Side-chain replacements in a minibinder against a bacterial EthD domain-containing protein

The target was a bacterial EthD domain-containing protein: MNTSAASVVVYVTYQGTPQDRFDRDYYVAVHLPLVRKAWGSYGLLSVTALFPTPARDGTVALCQCIFRDEDAVEAALASPEASAVMADGPRYTALAPRRFRAVAL

The starting binder was: GEKVSLFFNFDDVSAKELENISDLLILIFADFVKKNKDKIDEMTVSMKGPDQESLKRLKEKMEKIVEKILKEKQ

Every structure and binding outcome here comes from computational prediction, and nothing was measured.

Round 1. The replacement F10R was predicted to weaken binding. In the starting design, this binder loop residue rested against the target's F100, and with arginine there was no reliable model of the complex. A charged side chain was probably a poor partner for that aromatic ring.

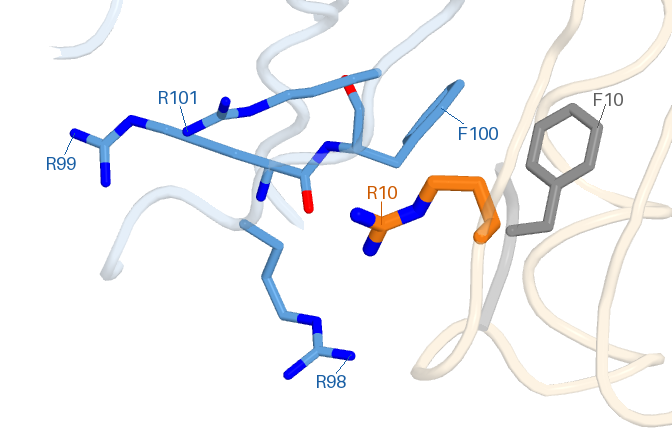
F10R, overlaid on the earlier design's pose, with the old side chain gray, the new one orange and target residues R98, R99, F100 and R101 blue. Throughout, dashed lines are the polar contacts of just the one model drawn; a bond that most other predictions lack is treated as absent in the text.

Round 2. With F8K, the modelled interaction got weaker. F8, on the binder's first strand, had lain against target Y11 and A102, while the lysine variant could not be placed with confidence. The likely cost was trading a broad nonpolar ring for a charge that prefers water.

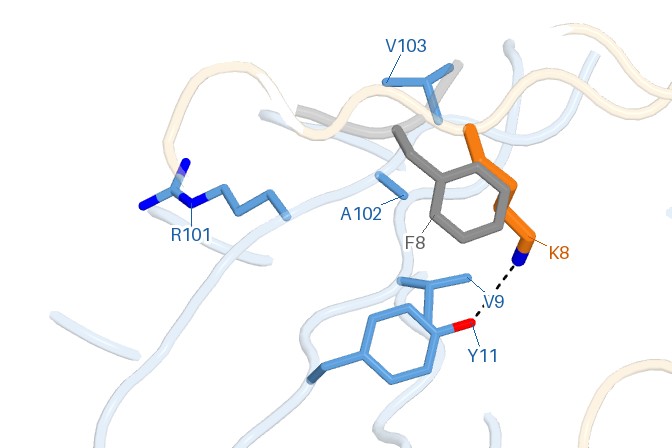
F8K beside target V9, Y11 and A102.

Round 3. Together, E17Q and F32S weakened predicted binding. On the binder's helix, E17 had touched target Q15 and formed a salt bridge with target R98, while F32 met target I66. No dependable pose emerged, and either the lost charge or the lost ring could have been responsible.

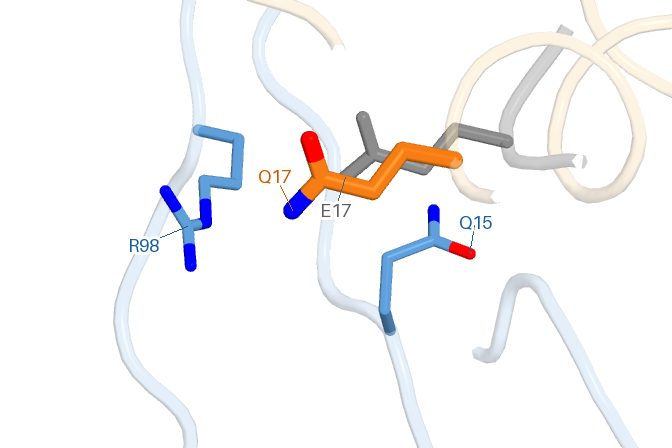
E17Q with target Q15 and R98.

Round 4. L24F made the modelled interaction weaker. This helix leucine had nestled among target F51, P52, T59 and L62, and phenylalanine left the binder's placement uncertain. Both are hydrophobic, which suggests that the rigid ring was the wrong size or shape.

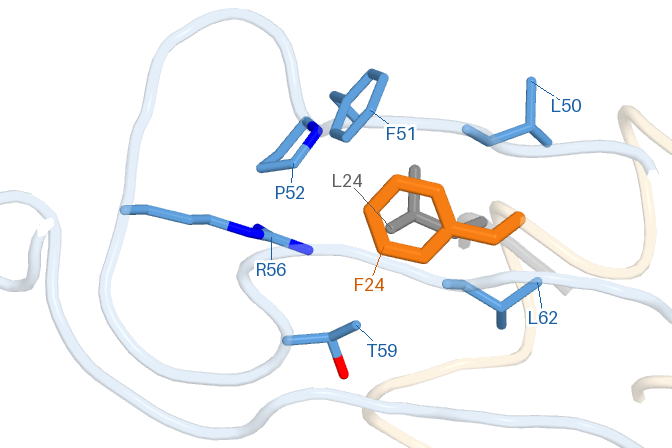
L24F among target F51, P52, T59 and L62.

Round 5. L24I was predicted to weaken binding, and no convincing complex was found. Isoleucine matches leucine in size but branches closer to the backbone, so the hollow around target F51 and L62 may be selective for shape. Isoleucine also suits helices somewhat less well.

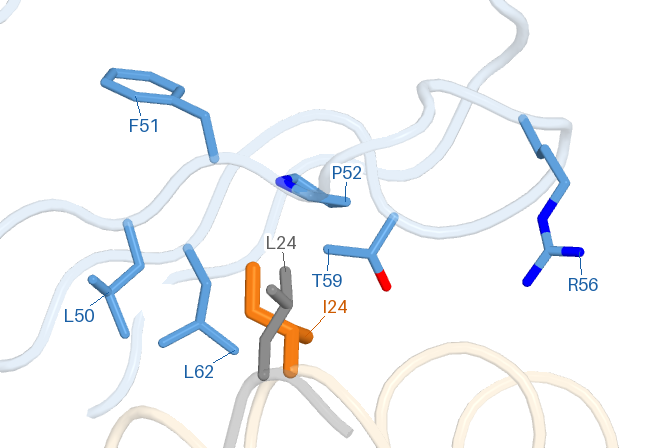
L24I among target F51, P52, T59 and L62.

Round 6. Predicted binding fell with F10L. The variant had no trustworthy pose to show whether leucine still reached target F100. Taken with round 1, this suggested that the contact benefits from an aromatic ring, beyond simple hydrophobicity.

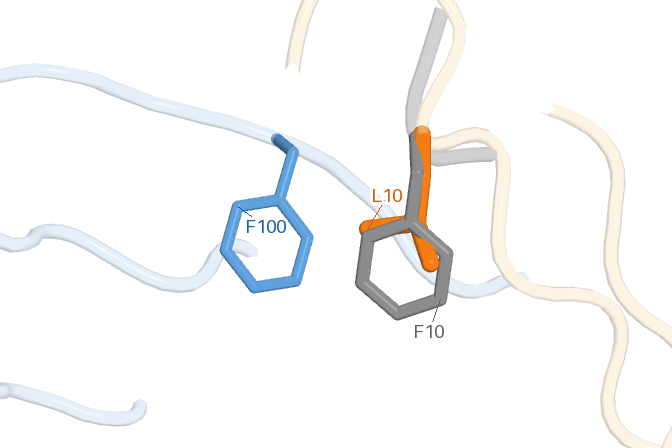
F10L next to target F100.

Round 7. The charge reversal E17K weakened the modelled interaction and left the binding geometry unresolved. Lysine could not reproduce the glutamate's salt bridge with target R98 and may have repelled that arginine. The starting sequence remained the best design so far.

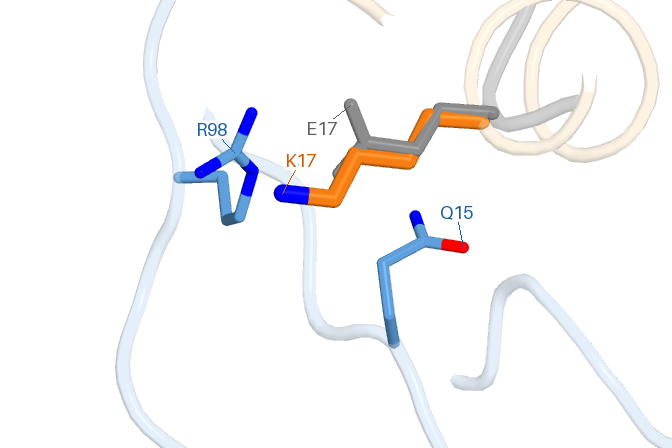
E17K, overlaid on the earlier design's pose, near target Q15 and R98.

Round 8. E2K and V13F together were predicted to strengthen binding, and both were carried forward. In the binder's loop, V13 had reached only target F100, whereas F13 also met target T13, R98 and R99. On the strand, K2 touched target T3, where E2 had lacked a steady partner. Binder F8 also gained contact with target F100, binder L25 reached target L62, and binder N20 hydrogen-bonded to target Q15. The larger ring plausibly filled spare room, although this round could not separate the two replacements.

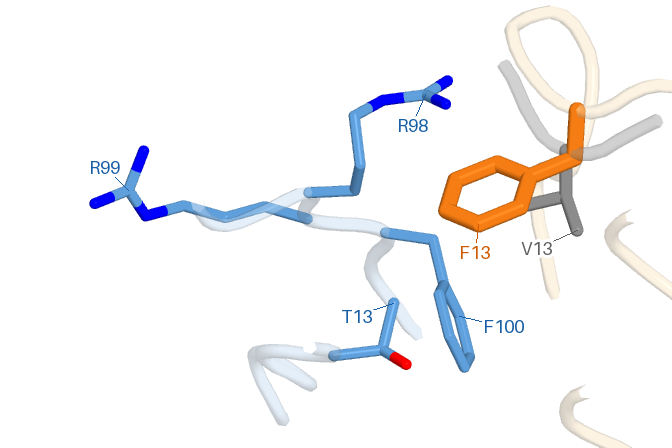
V13F with target T13, R98, R99 and F100.

Round 9. K39E left predicted binding about the same and was not kept. The helix lysine had only grazed target M1 and N2, and glutamate found no lasting partner, so charge probably mattered little here. Binder I28 lost its contact with target Y11 at no evident cost.

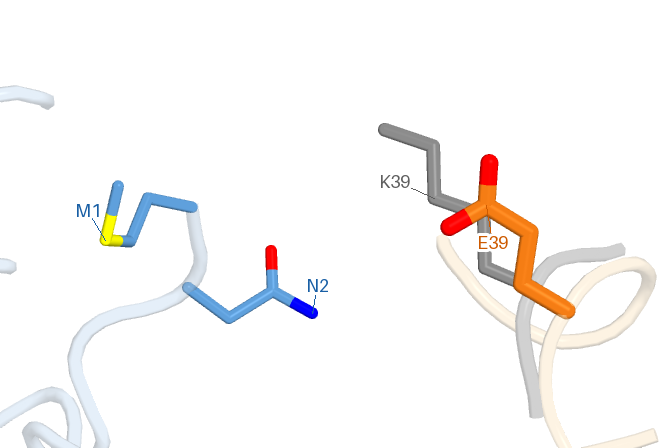
K39E near target M1 and N2.

Round 10. With F8V, the modelled interaction got much weaker. In the best design so far, F8 spanned target Y11, F100 and A102. Valine was probably too short to cover that surface, and the variant could not be positioned reliably.

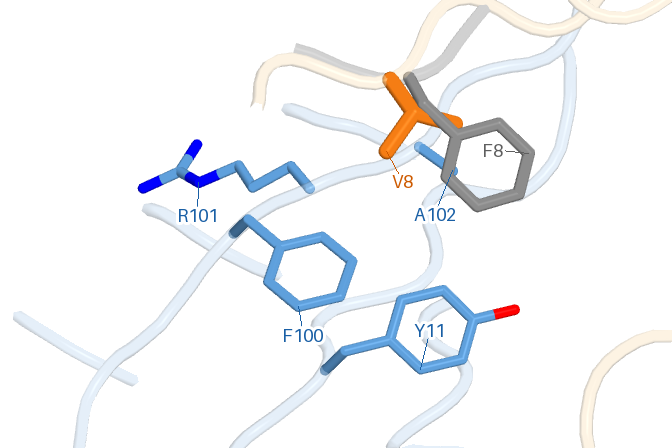
F8V beside target Y11, F100 and A102.

Round 11. Combining F13V with L24H was predicted to weaken binding greatly, with no credible pose remaining. The first removed the ring lying against target T13 and R98 through F100, and the second put a polar ring where leucine had met target F51 and L62. Either could have hurt, and their shares were unknown.

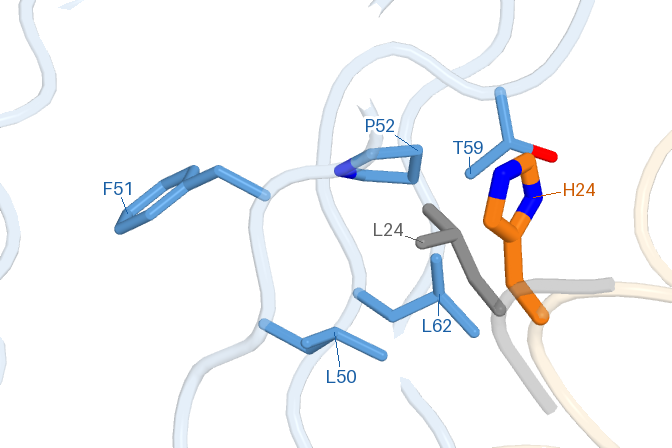
L24H among target F51, P52, T59 and L62.

Round 12. F7Q strengthened the modelled interaction and joined the best design so far. Like phenylalanine, glutamine at this strand position paired its backbone with target V103 and touched target L105. Binder L6 gained contact with target V103, while binder N20 lost its hydrogen bond to target Q15. These contacts did not clearly explain the gain.

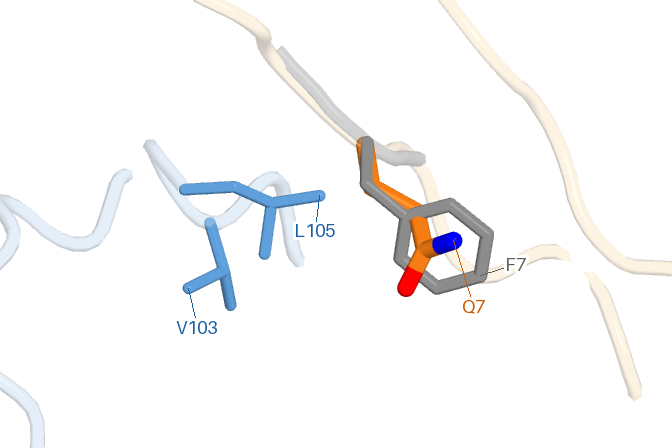
F7Q alongside target V103 and L105.

Round 13. Predicted binding dropped sharply with F8L. No well-defined complex replaced the one in which F8 covered target Y11, F100 and A102. Since lysine, valine and leucine had all fared worse, this site appeared to need a flat aromatic face.

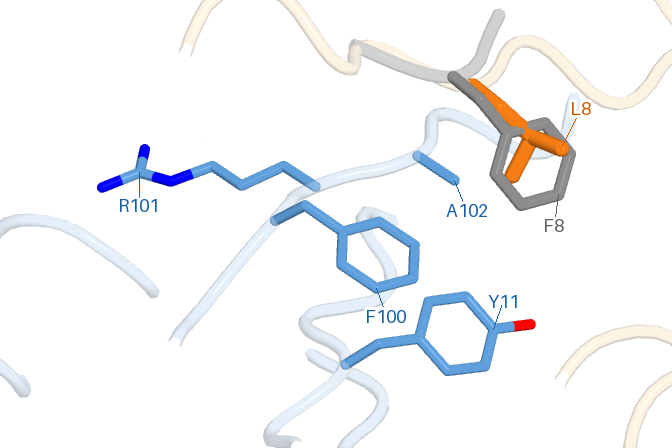
F8L beside target Y11, F100 and A102.

Round 14. N9Q with L25I made the modelled interaction weaker. Binder Q9 preserved the backbone hydrogen bond to target R101, but helix residue 25 lost target Y11 and L62, keeping only F100. Binder L6, F8 and I28 also lost target V103, Y11 and Q64, respectively, though binder I21 gained target Q15. The thinner packing pointed toward L25I, but neither replacement was tested alone.

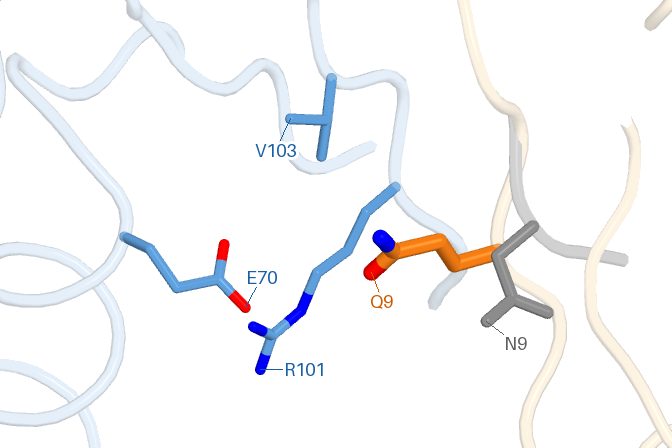
N9Q with target E70, R101 and V103.

Round 15. I28K was predicted to weaken binding. The helix isoleucine had contacted target Y11, T48, L50, L62, C63 and Q64. Lysine hydrogen-bonded to T48 but otherwise touched only L50 and Q64. That bond, and new contacts between binder E17 and target Q15, apparently did not pay for placing a charge against a partly nonpolar surface.

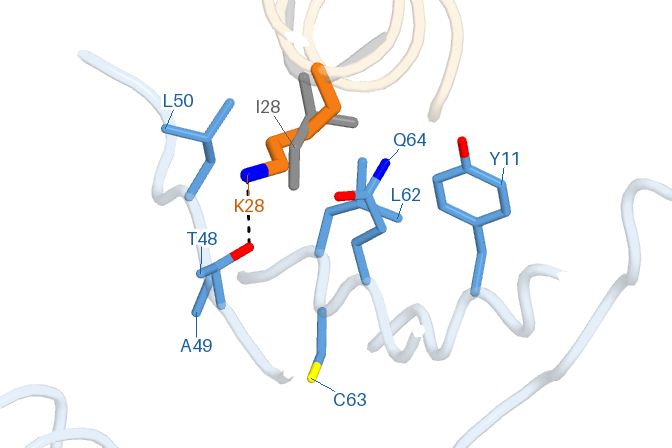
I28K facing target Y11, T48, L50, L62 and Q64.

Round 16. With L25Y and I28Y, the modelled interaction became far weaker. Both original helix residues had leaned on target Y11 and L62, and the variant had no secure placement. Two bulky tyrosines may have crowded the helix off the target's sheet, though neither could be blamed individually.

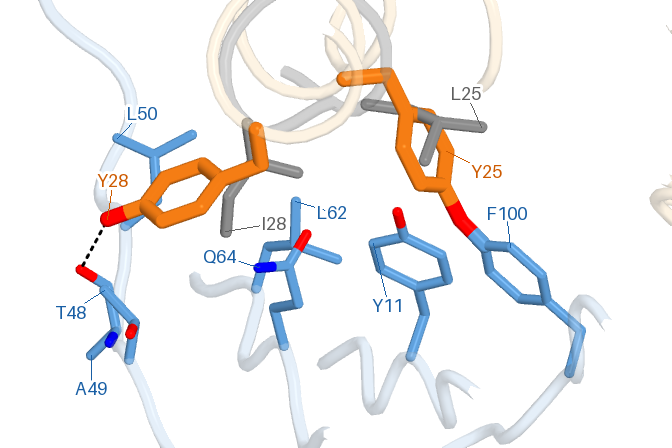
L25Y and I28Y with target Y11, L50, L62, Q64 and F100.

Round 17. F13M greatly weakened predicted binding. Methionine kept target F100 but lost T13, R98 and R99. Binder F8 and L25 also lost target F100 and L62, respectively, although binder N20 regained its hydrogen bond to target Q15. This single replacement supported the idea that the ring at position 13 mattered in round 8, perhaps by seating its neighbours as well.

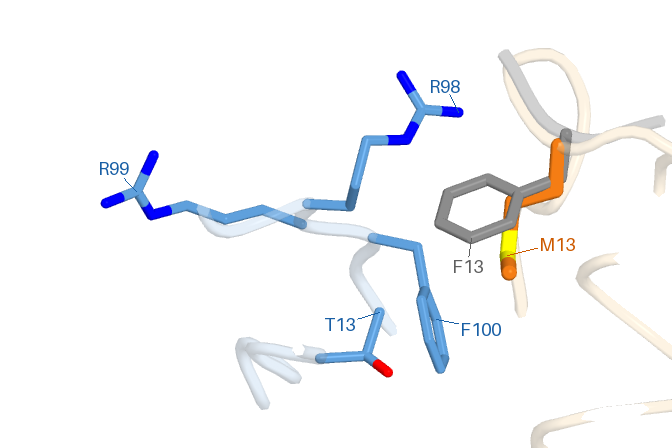
F13M with target T13, R98, R99 and F100.

Round 18. I28A was predicted to strengthen binding and was kept. Alanine retained only target L50 and Q64 from the isoleucine's partners, and added a backbone hydrogen bond to Q64. Further along the helix, binder D31 and K35 gained hydrogen bonds to target Q64 and S46, respectively. Binder E17 picked up target Q15, while binder L25 lost target L62. A small, uncharged side chain may have let the helix settle closer, in a way that lysine or tyrosine would not.

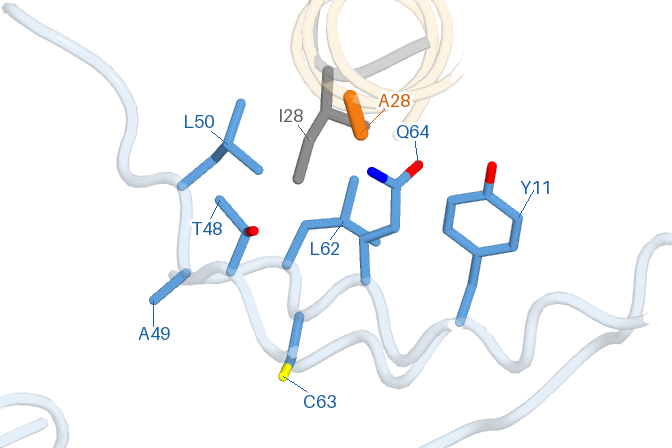
I28A facing target Y11, T48, L50, L62 and Q64.

The best design overall carried E2K, F7Q, V13F and I28A, and its predicted binding was far stronger than that of the start: GKKVSLQFNFDDFSAKELENISDLLILAFADFVKKNKDKIDEMTVSMKGPDQESLKRLKEKMEKIVEKILKEKQ

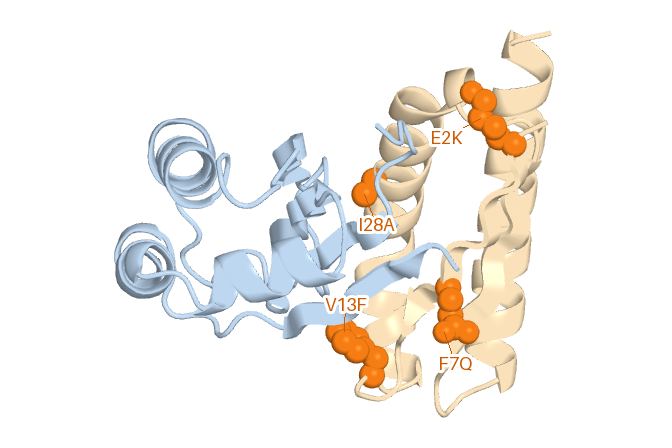
The final complex, with the target pale blue, the binder pale orange and the side chains that differ from the start as orange spheres.

The predictions favor a binder that pairs a strand with the target's edge and covers the neighbouring sheet with a loop and a helix. Binder positions 5, 7 and 9 made backbone hydrogen bonds to target L105, V103 and R101, and glutamine served better than phenylalanine at 7. Around target F100, the models prefer phenylalanine at binder positions 8, 10 and 13, where every non-aromatic alternative tried did worse.

On the binder's helix, the predictions favor leucine at 24, against target F51, P52 and L62, and glutamate at 17, opposite target R98. They also favor alanine at 28, with binder D31 and K35 supplying hydrogen bonds beyond it. Keeping binder L25 and F32 looks sensible, although they were only changed in pairs, and the separate value of binder K2 is likewise unknown. The things to avoid are positive charge at binder positions 8, 10, 17 and 28, a ring or an early branch at 24, and probably extra bulk at 25 and 28.